Client: The site I'm looking at on bacterial carbon monoxide dehydrogenase features a proline in a loop, close to a partly hydrophobic helix. My binder is a 94-residue minibinder.

Target: MKLENRCLVPASMDKAWALLLDIPQVAPCIPGVQDVESDGENQFKAVMQVRVGPVRLNFSGTINILEQDREKGEAHFHVEAADRKVGGSIRADMTMQLNELSADESELVIVTDTVFMGKIGELGQPIIRRKAKSTLEDFAKNLAKQV

Starting binder: SAMEEAKKQLSGYKSMFDGMSEDQKKLTELYRSFLQEYLKDFIEKNGSVTEDELFEIMDKALQKANKGKKDGFFKNVDFDKDDFDFDIDKFFNQ

This is the structural model for those sequences.
Amino acid sequence: MKLENRCLVPASMDKAWALLLDIPQVAPCIPGVQDVESDGENQFKAVMQVRVGPVRLNFSGTINILEQDREKGEAHFHVEAADRKVGGSIRADMTMQLNELSADESELVIVTDTVFMGKIGELGQPIIRRKAKSTLEDFAKNLAKQV
Amino acid sequence: SAMEEAKKQLSGYKSMFDGMSEDQKKLTELYRSFLQEYLKDFIEKNGSVTEDELFEIMDKALQKANKGKKDGFFKNVDFDKDDFDFDIDKFFNQ
């Protein structure tokens, strides 16, 4: 499942970049994400409670910073998470592109490619896609408030 | 298609069911029951369902199920049976 979202970050390129790489500050901007802890260089653990229709999922997993290039304004992340009780897992590759619009305004482009494994597929692709889109929109709103 | 997603919503969750809490099981069973009723009524009147109409019906069913759970409306309902094994193809082909 591939999704793209664009949002404005009311901050300079340098401030926006520093925020994006501060995973303990940024990850909780995703609804339901908690308990973000460093687990080594460029690796973090977190939990996420998600409601999809009548189903409540409790994911636990890792966030890895695979690449970061400040000159290009580009960062790549890999996420792996699972819900042990209802059974299912996700793998996501994320590319974040940060573009300068002005001295005080940046644009963030997020491209995700997510694979849903196990029992999660029974929820249905349209409902998962609707939830993923709304989650990404809420992330963008919450991120803009951090600056 | 919207019809294929409707079938998944009516038949889904079976493999996840045993991993759910009792409250989650009750919510899921109430949701499925209301969804089946609302989809049947809608398709009988309109002949088909679009994806947007399916989402509206699903939201209505979920809202009803949450209210029923809150109000303790669980009387005489056993959702541990294979209600999700209901023959959906037969239902939609009538």

Consultant: Structures and outcomes here are all computed, so every statement about binding is a prediction from a modelled interface, not a measurement.

Client: What about L to N at position 27, with D to S at position 59?

Consultant: That is a large predicted loss. In the starting design, L27 in the binder's second helix rests on that proline, the target's P54, while D59 in the third helix forms a salt bridge with target R130. The variant has no reliable modelled placement. Removing a hydrophobic contact and a charge pair could both matter, but I can't separate them. Neither edit is kept.

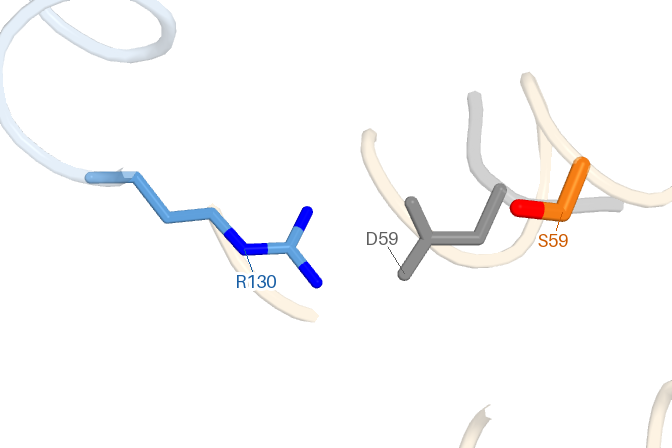
D to S at position 59 near target R130, with the variant laid onto the earlier pose, the old side chain gray, the new one orange and target residues blue. These views use one predicted model apiece and draw its polar contacts as dashes; the description keeps to bonds found in a majority of the models.

Client: And N to D at position 66?

Consultant: It is predicted to bind better. N66, in the third helix, has no lasting contact, whereas D66 forms a salt bridge with target R51. Binder K8 also gains contact with target G124. The new charge pair probably outweighs what disappears: binder Q9's hydrogen bond to the target's L123 backbone, and packing by binder S15 and M58. This becomes the best design so far.

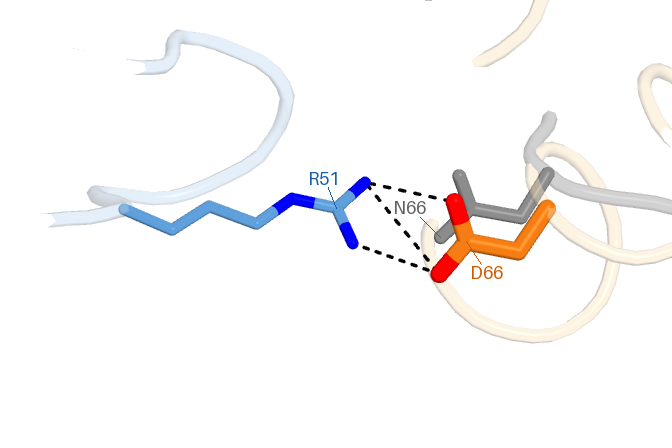
N to D at position 66, beside target R51.

Client: How does L to V at position 27 compare?

Consultant: It is predicted to be harmless, with no advantage. Valine still lies against target P54, so a smaller hydrophobic side chain seems sufficient, although binder Y13 loses a hydrogen bond to the target's V52 backbone. L27 stays.

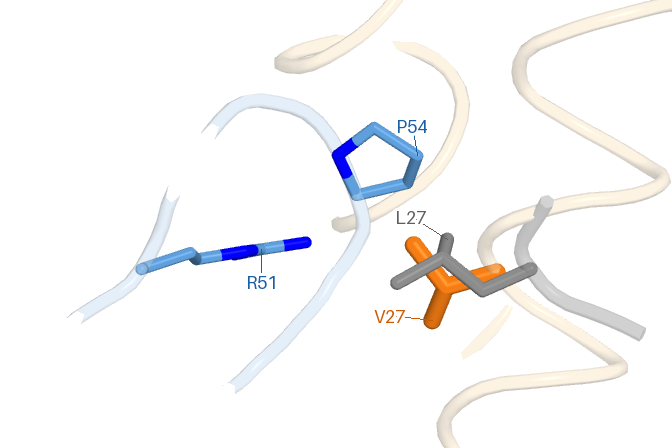
L to V at position 27, with target R51 and P54.

Client: What does E to T at position 5 do?

Consultant: It brings a large predicted gain. In the first helix, E5 touches only target P126, while T5 touches both P126 and I127. A short, uncharged side chain with a methyl group plausibly suits this nonpolar patch. Binder M58 regains target I127 and binder L62 reaches target R51, though binder F55 loses I127. T5 joins D66 in the best design so far.

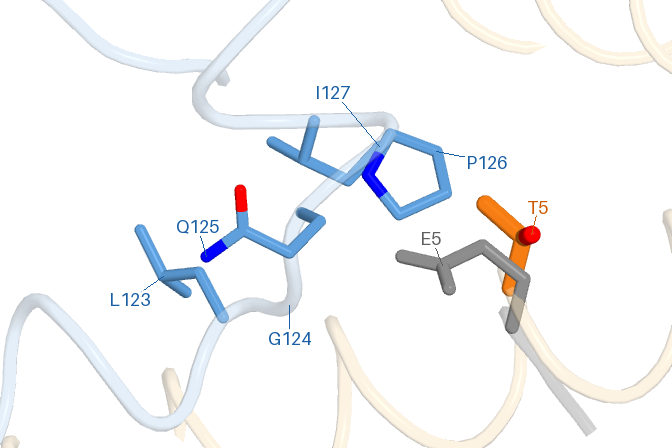
E to T at position 5, with the target stretch from L123 to I127.

Client: And T to H at that same position?

Consultant: That ranks lower. Histidine keeps the contact with target P126 but gives up I127. Its ring may fit less snugly than threonine's compact branch, so T5 remains.

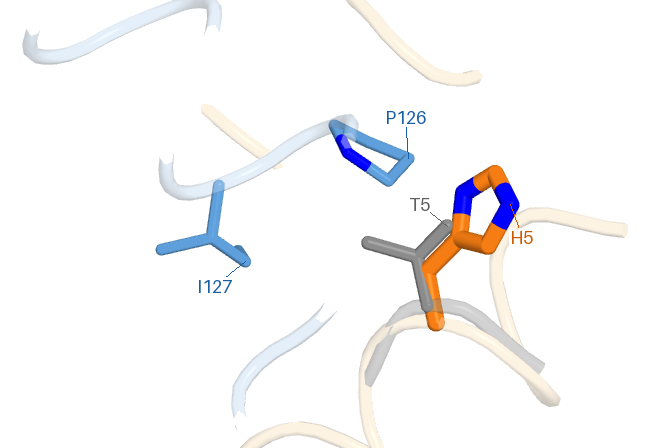
T to H at position 5, near target P126 and I127.

Client: What about S to N at position 11?

Consultant: The ranking is essentially unchanged. Although this position is in the first helix, neither side chain makes a persistent contact with the target. The edit isn't carried forward.

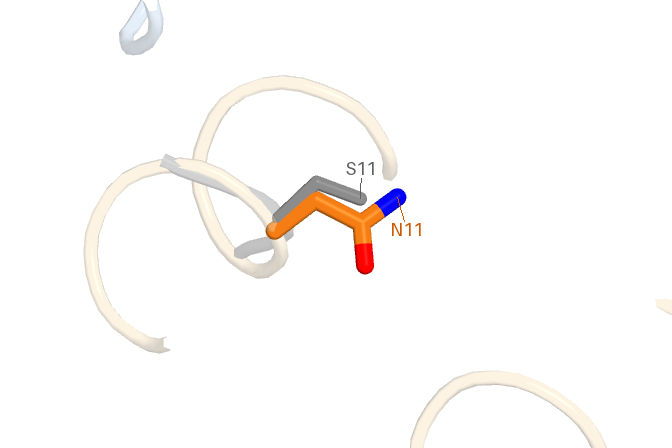
S to N at position 11, with no target residue close enough to draw.

Client: Suppose we combine Y to V at position 13 with Y to L at position 31?

Consultant: The variant is predicted to bind far worse. Y13, in the first helix, packs against target P54, V55 and L123 and hydrogen-bonds to the V52 backbone. Y31, in the second, also covers P54. With both replaced, no dependable pose emerges. Aromatic rings stack well on proline, and the replacements offer neither ring nor hydroxyl. That may explain the loss, though I can't apportion it. Both tyrosines stay.

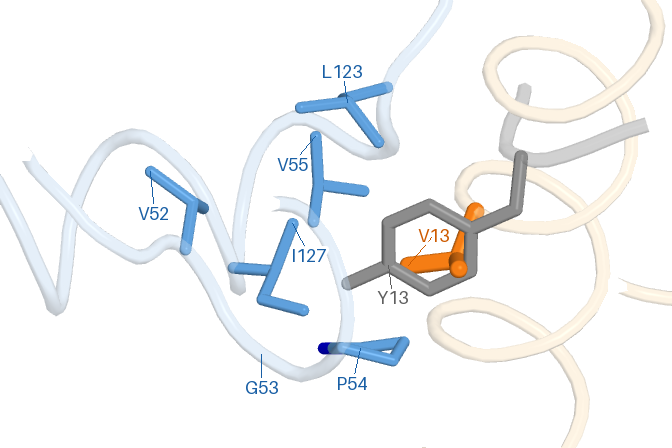
Y to V at position 13, with target V52 to V55, L123 and I127.

Client: How about D to E at position 82?

Consultant: It is predicted to be neutral. The edit preserves the charge in the fourth helix, and neither residue steadily touches the target. D82 is retained.

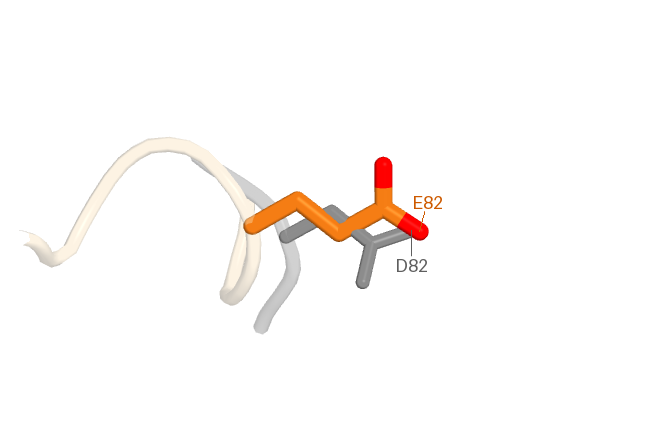
D to E at position 82, with no target residue in drawing range.

Client: What of Q to A at position 9, together with F to L at position 17?

Consultant: The pair is expected to help. Both sit in the first helix. Alanine touches target I127, as glutamine does, while position 17 has no steady target contact either way. The contacts don't explain the gain, and neither edit can take the credit alone. Both enter the best design so far.

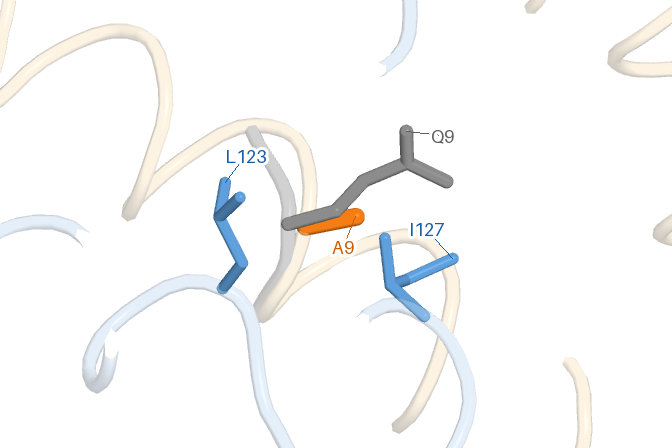
Q to A at position 9, near target L123 and I127.

Client: And F to V at position 55?

Consultant: That ranks far lower. In this design, the third helix's F55 spans target P126, I127 and R130, but valine reaches only P126. Binder K8 and A9 also lose their contacts. New ones, from binder T5 to target G124 and binder Q24 to the target's R56 backbone, apparently can't replace the broad ring. F55 stays.

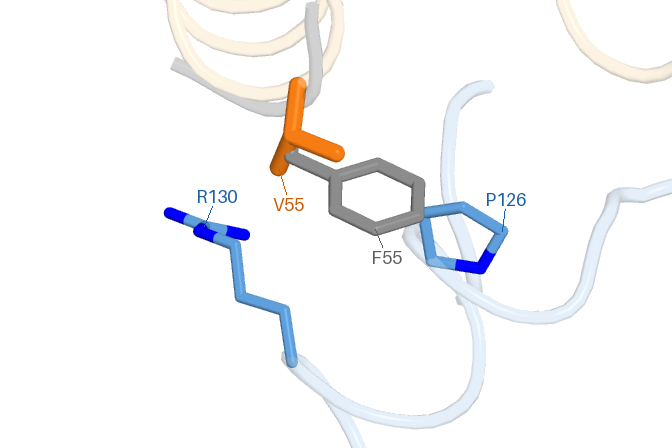
F to V at position 55, with target P126 and R130 and the old binder laid onto the new pose.

Client: Does D to E at position 82 behave differently on the current design?

Consultant: Again it ranks about level. Neither side chain engages the target, and the edit is left out.

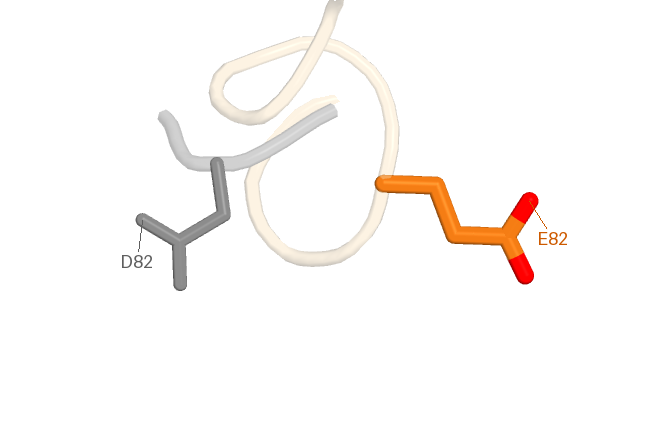
D to E at position 82, with the old binder laid onto the new pose and no target residue near enough to show.

Client: What happens with K to M at position 8?

Consultant: It is expected to hurt. Methionine, like lysine, touches target G124 from the first helix. Binder S15 gains packing against target K119, but binder A9 loses target I127 and binder E51 loses target P126. The cost may lie in those neighbouring contacts, so K8 is kept.

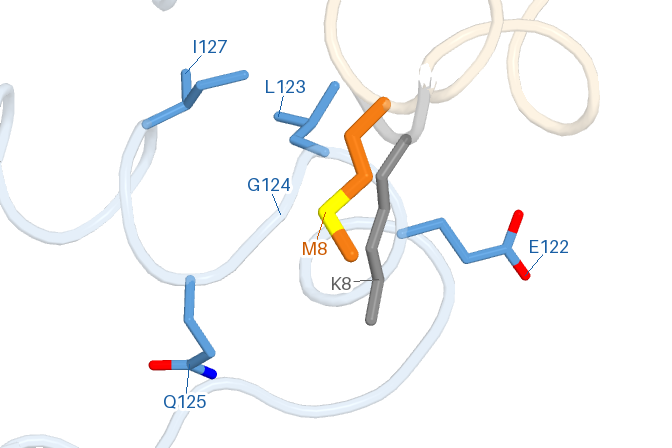
K to M at position 8, with target E122 to Q125 and I127.

Client: And M to Q at position 58?

Consultant: It is predicted to be very harmful. M58, in the third helix, presses against target I127, which glutamine only grazes. Binder K8 and A9 lose their contacts too. The two side chains are similar in length, so a polar amide is probably a poor partner for isoleucine. M58 remains.

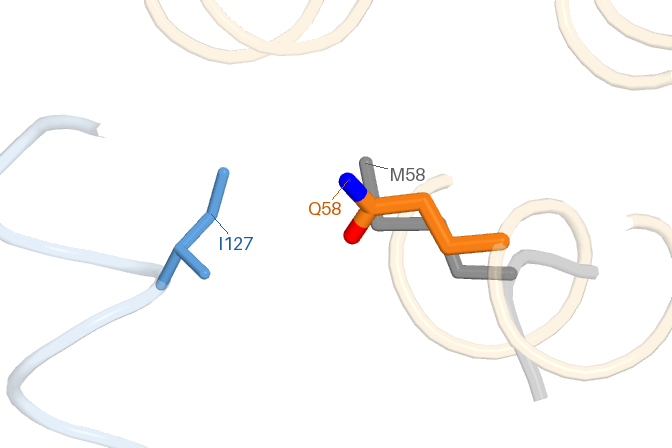
M to Q at position 58, beside target I127.

Client: What about F to G at position 55?

Consultant: This is a large predicted loss. Glycine hardly brushes target P126 and R130 and misses I127. As with valine, binder K8 and A9 disengage while binder Q24 bonds to the target's R56 backbone. Both replacements suggest that this position needs bulk, and glycine may also loosen the helix. The edit is dropped.

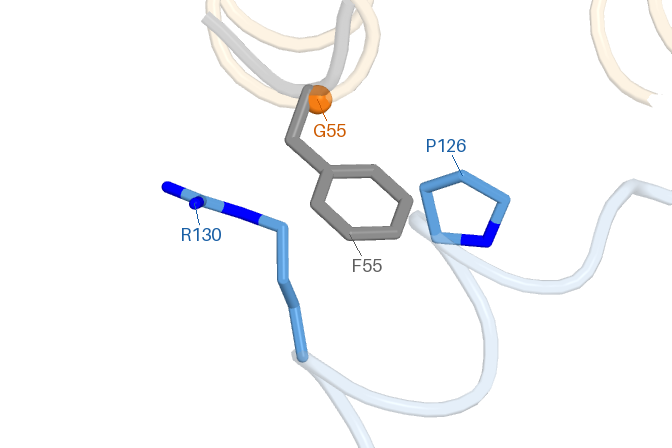
F to G at position 55, with target P126 and R130 and the old binder laid onto the new pose.

Client: And A to L at position 9?

Consultant: It is predicted to bind worse. Leucine still touches target I127, and binder Y13 and Q24 gain hydrogen bonds to the backbone of target V52 and R56. The contacts offer no clear cause, though the larger side chain may crowd this spot. A9 stays.

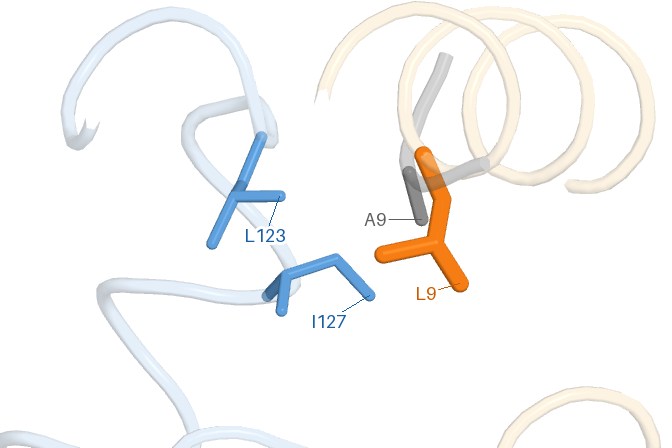
A to L at position 9, near target L123 and I127.

Client: Which design is best overall?

Consultant: The one carrying T5, A9, L17 and D66. It ranks far higher than the start, with a confidently predicted interface.

Final binder: SAMETAKKALSGYKSMLDGMSEDQKKLTELYRSFLQEYLKDFIEKNGSVTEDELFEIMDKALQKADKGKKDGFFKNVDFDKDDFDFDIDKFFNQ

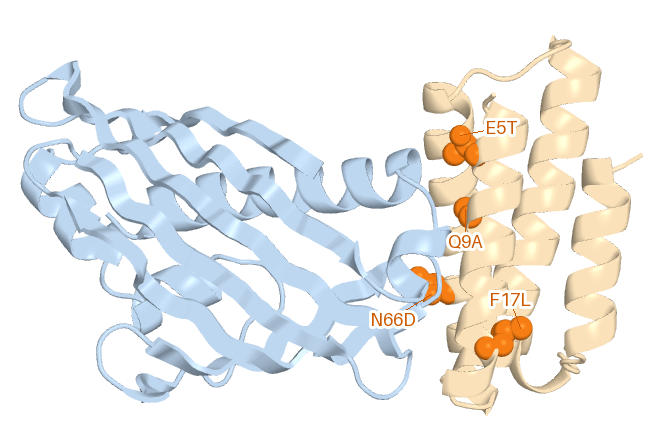
The final complex, with the target pale blue, the binder pale orange and side chains that differ from the start as orange spheres.

Client: So what does this target want from a binder?

Consultant: The predictions favor nonpolar cover on two patches. On the target's P126 and I127, that means a large ring at binder position 55, a hydrophobic chain at 58, compact threonine at 5 and alanine over leucine at 9, with lysine preferred to methionine at 8. Around target P54, they favor keeping binder Y13 and Y31, tested only together, and a hydrophobic residue at 27, where leucine or valine serves. Binder M16, never varied, touches target V55, V86, K119, I120 and L123.

Acidic residues pair with the target's arginines: binder D66 with R51, and binder D59, never changed alone, with R130. The predictions argue against shrinking binder position 55, making 58 polar, or putting glutamate or histidine at 5. Conservative edits at 11 and 82 offer no expected benefit.